# Mutating a minibinder against a DUF433 domain-containing protein

Target, a DUF433 domain-containing protein from Alphaproteobacteria: MMSELTINEVAHIAEVPTRSVEKAIETGIMKPVKRRAVLSKARARLLEVDAVCYFAAVGHSKFLKDVPVRRRKALFKAICEMSGPSLEPLDLEPGLHLDLPMIAGPKMEAAHAYLADKKRYITTDPGIFGGIPIIKGTRISVYAIHGRLAGGDMIDDLLDDYPKIPREAFIAADIYARTHPERGRPVAAGRPWEAA

Starting minibinder, 78 residues: MDVIEKSYFLAYFQVVIWEYKDGDLYVLEAYIFINDPDSNEVVAELKARVKSEDDFEGVTDKFLDFAEDYDEEYEKKQ

Structure prediction before any mutation:
């Protein structure tokens, strides 16, 4: 399976803190690949979608949180070695049966949908906002979409305003914006535009 | 031209570039942050002035090349 998700994207979709993903890397459970991410010139650390399944499993089972790192490495290896796109139940050891389709299925579906929808609906254009990611075919940035949703609008409000843009494009834009946050304005440093 | 903030996420650092006009010139001002959500530490600051927006891509590429040196040095310490 190809490494395609940033650390922030894994953390968001798996609903774990980014610190938990960093710790799994630090302890050797996962090894990221350094490669250009979709929509970027920069080389980021990327993980396989299987990382989402791993964190769903560890988050579901209190017992797994208490096992040694070596056994959690074996769990991730077993997840990565599953053939085909469908999750299967896993017997990690005697007395430990994981119903991965039930535990991780929805999050894995969300991860695959995000990857497909990001590729299909999100793009950059140097002539539009200097290359900030936008919804393809529009001048609407991912940060504008995120801002409306964070401000309390529903996706149905966006669909009413932009009926030609499908729901999944807004979902992907929001996930991208949340996982690639702007820094905002440093108060102490002052920016040239703030001084005016 | 409005002021534009752009971010590039490297393996260990986030490069934030501010693009704006200052008189007859355009400015690209970059900050290299440690990619840590609990930190605002800046490890480098880069600035360039150009006569045309056509130069933005080349300057950005040079800024990112420079930032990758920080990424590589950090990786060696790991």
């Amino acid at each position: 399976m190809m490494s395609e998700l940033t650390i922030n994207e894994v953390a968001h979709i798996a609903e774990v803190p980014t610190r938990s993903v960093e710790k799994a890397i630090e302890t050797g459970i996962m090894k990221p690949v350094k490669r250009r991410a979709v929509l970027s010139k920069a080389r980021a650390r990327l993980l396989e979608v299987d990382a989402v399944c791993y964190f769903a499993a560890v988050g579901h089972s209190k017992f797994l949180k208490d096992v040694p790192v070596r056994r959690r490495k074996a769990l991730f290896k077993a997840i990565c070695e599953m053939s085909g796109p469908s999750l299967e139940p896993l017997d990690l050891e005697p007395g430990l049966h994981l119903d991965l389709p039930m535990i991780a299925g929805p999050k894995m579906e969300a991860a695959h949908a995000y990857l497909a929808d990001k590729k299909r609906y999100i793009t950059t254009d140097p002539g539009i906002f200097g290359g900030i990611p936008i919804i393809k075919g529009t001048r609407i940035s991912v940060y504008a979409i995120h801002g409306r949703l964070a401000g309390g609008d529903m996706i149905d409000d966006l669909l009413d305003d932009y009926p030609k843009i499908p729901r999944e494009a807004f979902i992907a834009a929001d996930i991208y914006a949340r996982t690639h946050p702007e820094r905002g304005r440093p108060v102490a440093a002052g920016r040239p535009w703030e001084a005016a | 031209m409005d002021v534009i903030e752009k971010s590039y996420f490297l393996a260990y650092f986030q490069v934030v570039i501010w693009e704006y006009k200052d008189g007859d010139l355009y400015v690209l001002e970059a900050y290299i942050f440690i990619n840590d959500p609990d930190s605002n530490e800046v490890v480098a600051e880069l600035k360039a002035r150009v006569k045309s927006e056509d130069d933005f891509e080349g300057v950005t590429d040079k800024f990112l090349d420079f930032a990758e040196d920080y990424d590589e040095e950090y990786e060696k310490k790991q």

The binder's strands meet two target stretches, one around Phe129 and Gly130, the other running from His180 through Arg183 to Trp193. The loop after its first strand and its helix face a positively charged target patch of Lys34, Lys41, Arg43 and Arg45.

All structures and effects on binding described here are computational estimates, not measurements. Each trial mutates the working design, meaning the best design so far, and is compared with it.

## Trial 1: Glu5Lys

Introduced into this binder, Glu5Lys is a predicted setback for binding. On the binder's first strand, Glu5 hydrogen-bonds to the backbone of target Arg183 but lies near the like-charged target Glu182. Lysine keeps that bond and forms a salt bridge with Glu182. Losses elsewhere may outweigh this: binder Lys6 loses its hydrogen bond to target Gly130, and binder Glu57 its salt bridge to target Lys41.

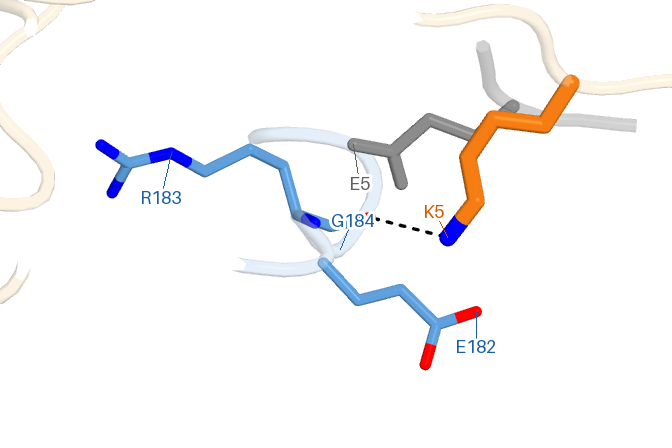
Glu5Lys, with the old side chain in gray, the new one in orange, and target Glu182, Arg183 and Gly184 in blue. Throughout, dashed lines are the polar contacts of just the one model drawn; only those that persist from model to model count as bonds in the text.

## Trial 2: Tyr12Gln

With Tyr12Gln, predicted affinity for the target worsens sharply. Tyr12, in the loop after the binder's first strand, rests against target Arg45, whereas the glutamine variant cannot be placed reliably on the target. An aromatic ring offers arginine a broad face, which a flexible amide probably cannot replace.

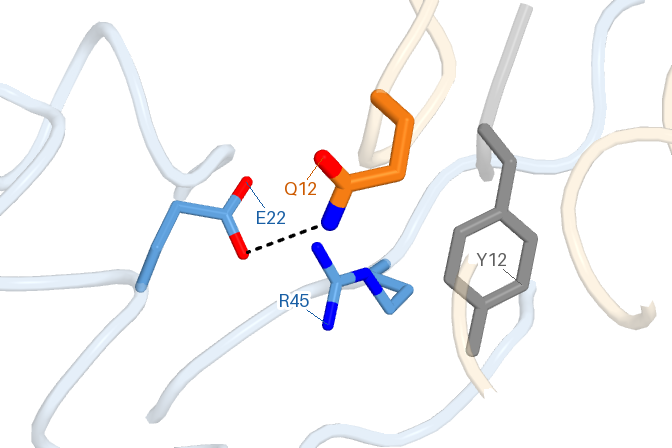
Tyr12Gln with target Glu22 and Arg45.

## Trial 3: Glu68Leu

In variant Glu68Leu, computed affinity decreases relative to the working design. Glu68 on the binder's helix only grazes target Arg43, while leucine settles against target Lys41. Packing appears elsewhere, including binder Tyr31 on target Trp193, but binder Glu57 loses its salt bridge to Lys41 and binder Ile34 its backbone hydrogen bond to target Arg183. These indirect losses may account for the decline.

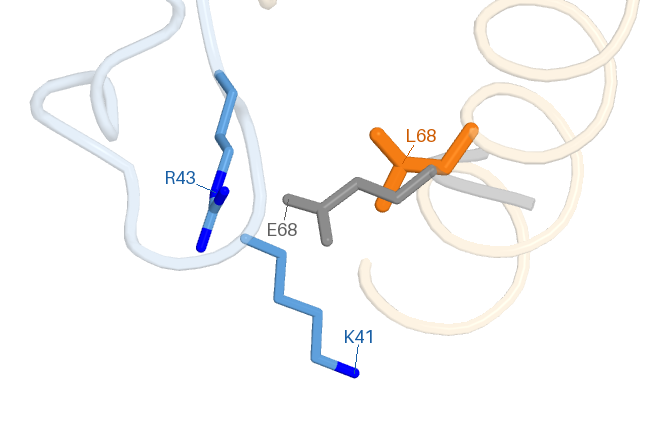
Glu68Leu with target Lys41 and Arg43.

## Trial 4: Asp36Glu

For the Asp36Glu variant, predicted affinity holds about steady. Asp36, in a binder loop, makes only glancing contact with target Arg183. Glutamate hydrogen-bonds to that arginine through its backbone, so the longer side chain seems to add little of its own. The mutation is not kept.

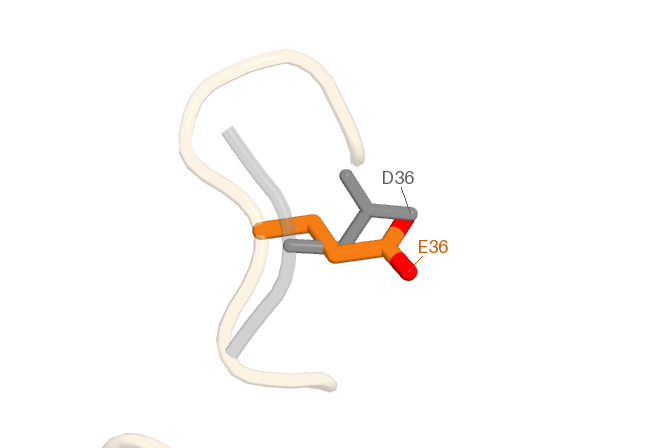
Asp36Glu, with no target residue near enough to be drawn.

## Trial 5: Glu68Val

Should the binder carry Glu68Val, its affinity is expected to stay about level. Like leucine, valine trades a faint contact with target Arg43 for packing against target Lys41. Binder Glu57 and Asp61 both lose their salt bridges to Lys41, which suggests that the broken Glu57 bridge alone does not explain the leucine result. The working design retains Glu68.

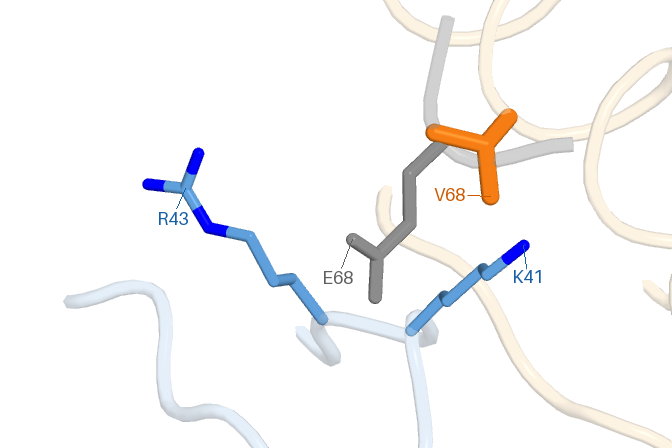
Glu68Val with target Lys41 and Arg43.

## Trial 6: Tyr20Phe

The Tyr20Phe variant is modelled to engage the target about as strongly as the working design does. Either ring, on the binder's second strand, lies against target Trp193, so the hydroxyl appears dispensable here. Tyr20 stays.

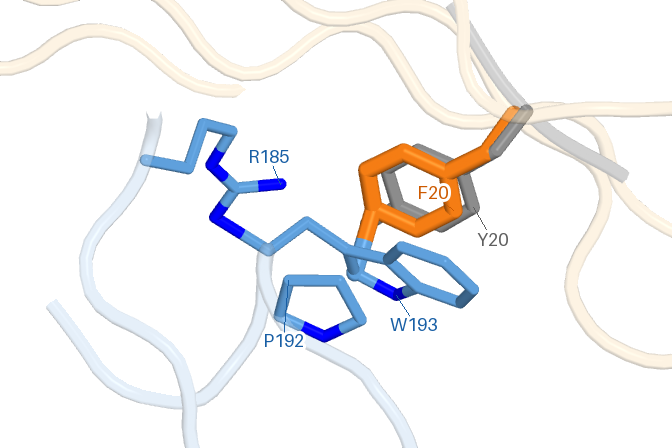
Tyr20Phe with target Arg185, Pro192 and Trp193.

## Trial 7: Phe33Tyr

Introduced into this binder, Phe33Tyr is a predicted improvement for binding. Both rings lean on target Arg183 from the binder's third strand. The added hydroxyl may suit the polar surroundings of that arginine, but the contacts do not explain the gain. Tyr33 is carried forward in the working design.

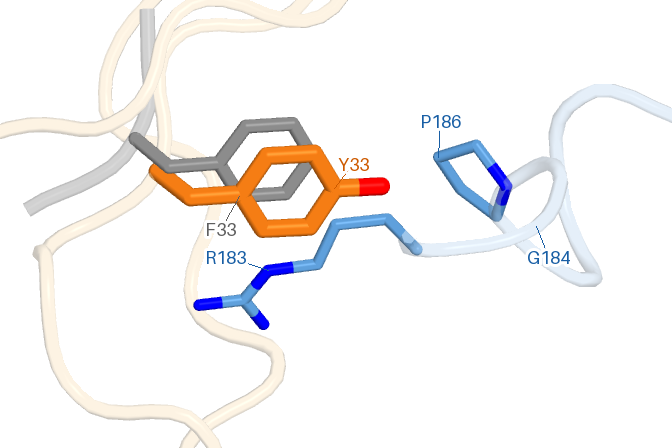
Phe33Tyr with target Arg183, Gly184 and Pro186.

## Trial 8: Glu5Asp

With Glu5Asp, computed affinity worsens greatly. In the current working design, Glu5 lies against target Glu182 and hydrogen-bonds to the backbone of target Arg183 and Gly184. Aspartate loses these contacts yet remains near the negative charge of Glu182. Being a methylene shorter, it probably bears the repulsion without reaching the backbone. Binder Ile4 also parts from target Phe129 and Ile132.

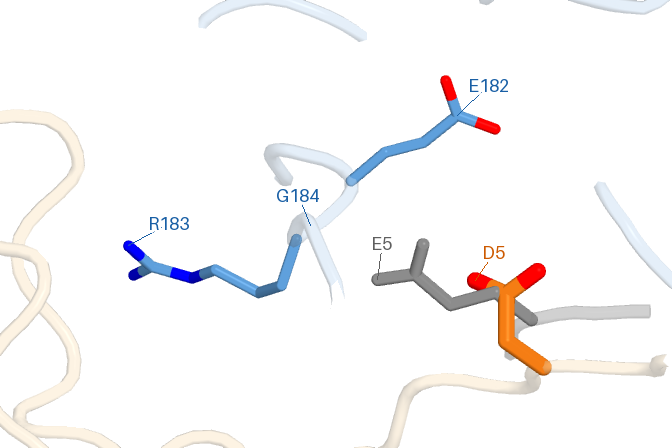
Glu5Asp with target Glu182, Arg183 and Gly184.

## Trial 9: Tyr20Gln

In variant Tyr20Gln, predicted affinity decreases relative to the working design. Binder Tyr20 covers target Pro192 and Trp193, and glutamine exchanges that packing for a hydrogen bond to target Arg185. Since phenylalanine is tolerated, the ring is probably what matters against these largely nonpolar surfaces.

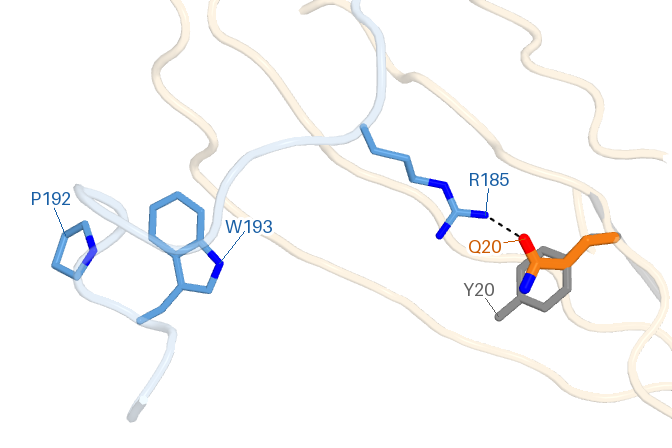
Tyr20Gln with target Arg185, Pro192 and Trp193.

## Trial 10: Glu29Ala

For the Glu29Ala variant, modelled affinity declines. Glu29, on the binder's third strand, forms a salt bridge with target Arg185, while the short, uncharged alanine makes no lasting target contact. Loss of the charge pair is the likely cause.

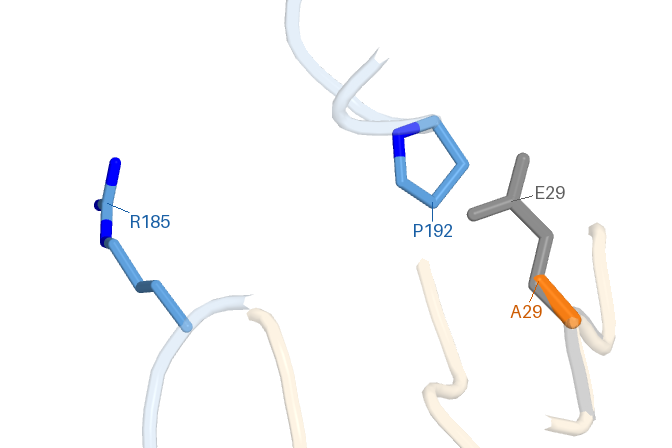
Glu29Ala with target Arg185 and Pro192.

## Trial 11: Ala11Asp

Should the binder carry Ala11Asp, its affinity is expected to fall steeply. Binder loop residue Ala11 nestles against target Lys34 and Arg45, and its backbone hydrogen-bonds to Arg45 and to the backbone of target Arg43. With aspartate, no dependable bound arrangement emerges. Although an acid looks complementary to this basic patch, the spot may be too tight for a larger group that needs to stay hydrated.

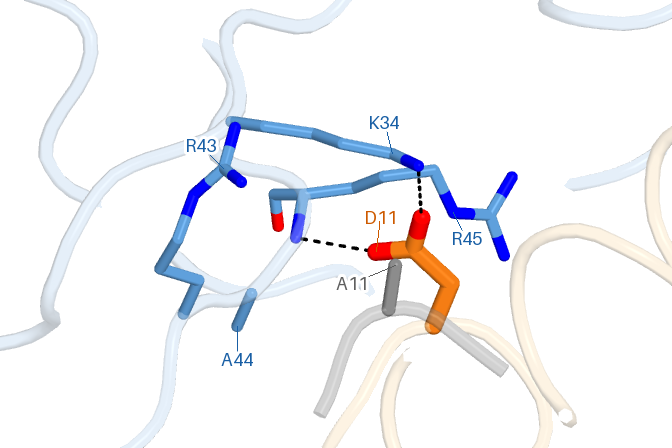
Ala11Asp with target Lys34, Arg43, Ala44 and Arg45.

## Trial 12: Glu5Ile

The Glu5Ile variant is predicted to engage the target far less strongly than the working design does. Isoleucine removes the like charge beside target Glu182, but loses the hydrogen bonds to the backbone of target Arg183 and Gly184 and merely brushes target Ile132. Binder Ile4 and Lys6 lose contacts too. Of the replacements tried here, lysine alone keeps a bond to the target backbone and it costs least, suggesting a need for a long, polar side chain.

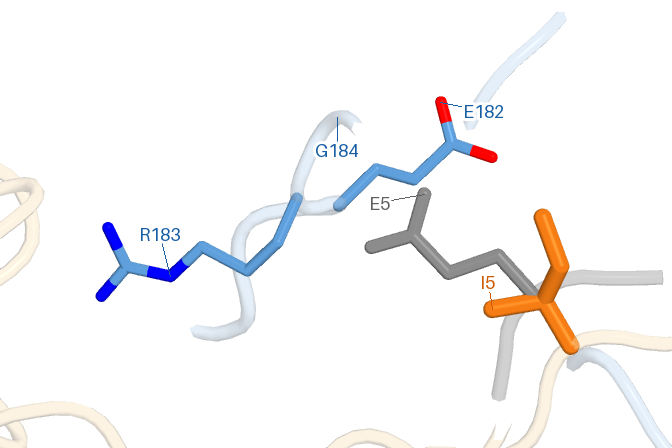
Glu5Ile with target Glu182, Arg183 and Gly184.

## Trial 13: Glu68Ile

Introduced into this binder, Glu68Ile is predicted to be roughly neutral for binding. The marginal contact with target Arg43 disappears, and isoleucine finds no consistent partner. Elsewhere, binder Asn35 and Pro37 reach target Asn8, while binder Ile4 leaves target Phe129 and Ile132, changes that may cancel. The mutation is not kept.

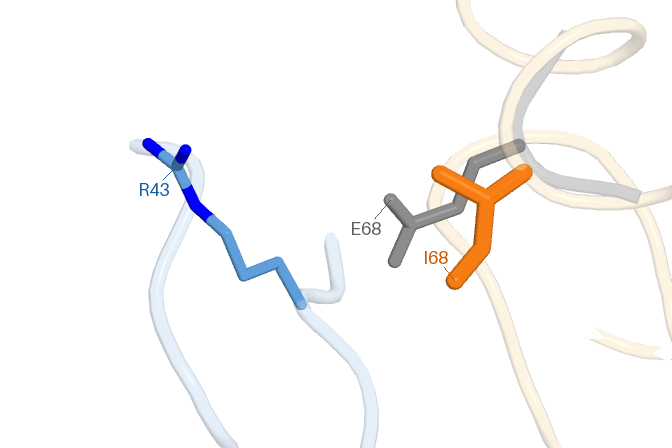
Glu68Ile with target Arg43.

## Trial 14: Gln14Ile

With Gln14Ile, computed affinity worsens severely. Gln14, on the binder's second strand, hydrogen-bonds to the backbone of target Pro181 and to target Arg183, which it also lies against. The variant's position on the target is uncertain, so its contacts cannot be read. Isoleucine's side chain cannot form hydrogen bonds, which is a plausible reason for the drop.

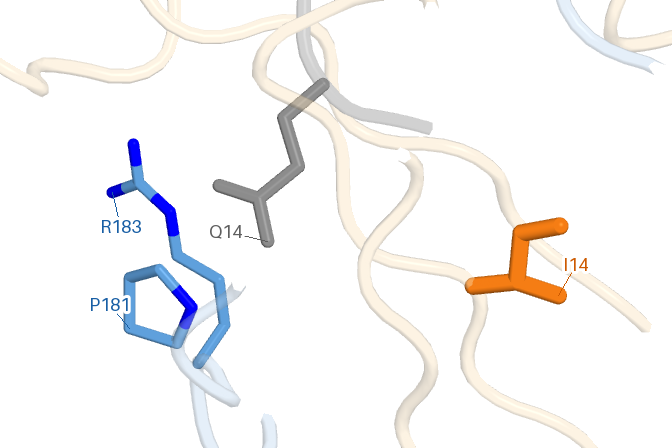
Gln14Ile, overlaid on the working design's pose, with target Pro181 and Arg183.

## Trial 15: Lys6Ile

In variant Lys6Ile, predicted affinity increases relative to the working design. Lys6, on the binder's first strand, touches target Gly130 and hydrogen-bonds to its backbone. Isoleucine instead fits against target Gly131 and Ile132. Binder Ile4 gives up its own contact with Ile132, and binder Leu10 gains one with target Ala42. A branched hydrocarbon probably suits this nonpolar target loop better than a flexible, charged side chain. Ile6 joins the working design.

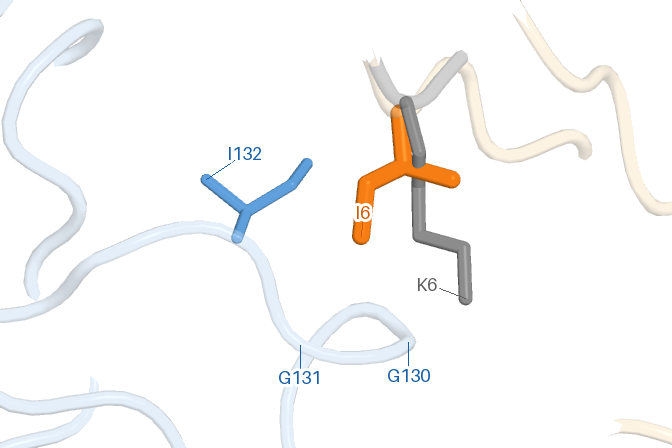
Lys6Ile with target Gly130, Gly131 and Ile132.

## The final design

The best design carries Phe33Tyr and Lys6Ile. It is predicted to bind far better than the starting design, and its interface is modelled with confidence.

Final sequence: MDVIEISYFLAYFQVVIWEYKDGDLYVLEAYIYINDPDSNEVVAELKARVKSEDDFEGVTDKFLDFAEDYDEEYEKKQ

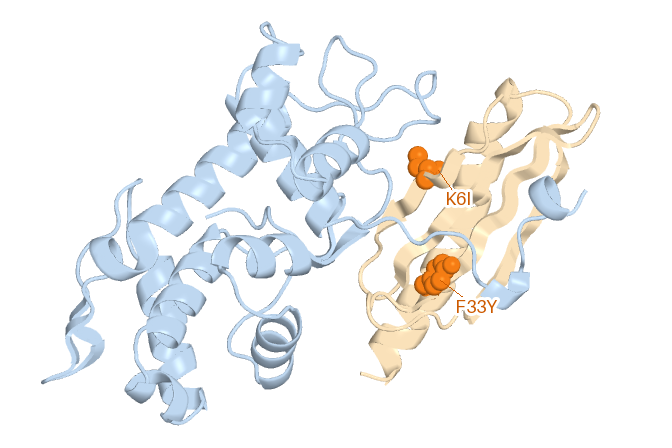
The whole final complex, with the target in pale blue, the binder in pale orange, and binder Ile6 and Tyr33 as orange spheres.

## What this target wants from a binder

Along target Pro181 to Arg185, the predictions favor polar binder side chains with enough reach: Glu5 and Gln14 for hydrogen bonds to the target backbone, and Glu29 for a salt bridge with Arg185. Against target Arg183, they prefer tyrosine to phenylalanine at binder position 33.

On the nonpolar surfaces, they favor isoleucine at binder position 6, facing target Gly131 and Ile132, and an aromatic ring at position 20, facing target Pro192 and Trp193. Beside target Arg45, they favor the binder's small Ala11 and aromatic Tyr12.

The predictions argue most strongly against aspartate or isoleucine at binder position 5, aspartate at 11, glutamine at 12 and isoleucine at 14. Lysine at 5, glutamine at 20 and alanine at 29 also cost predicted affinity, and the hydrophobic residues tried at 68 bring no gain. Matching a nearby target charge is not enough, as Glu5Lys and Ala11Asp show: the favored side chains also appear to fit the space and preserve the surrounding hydrogen bonds.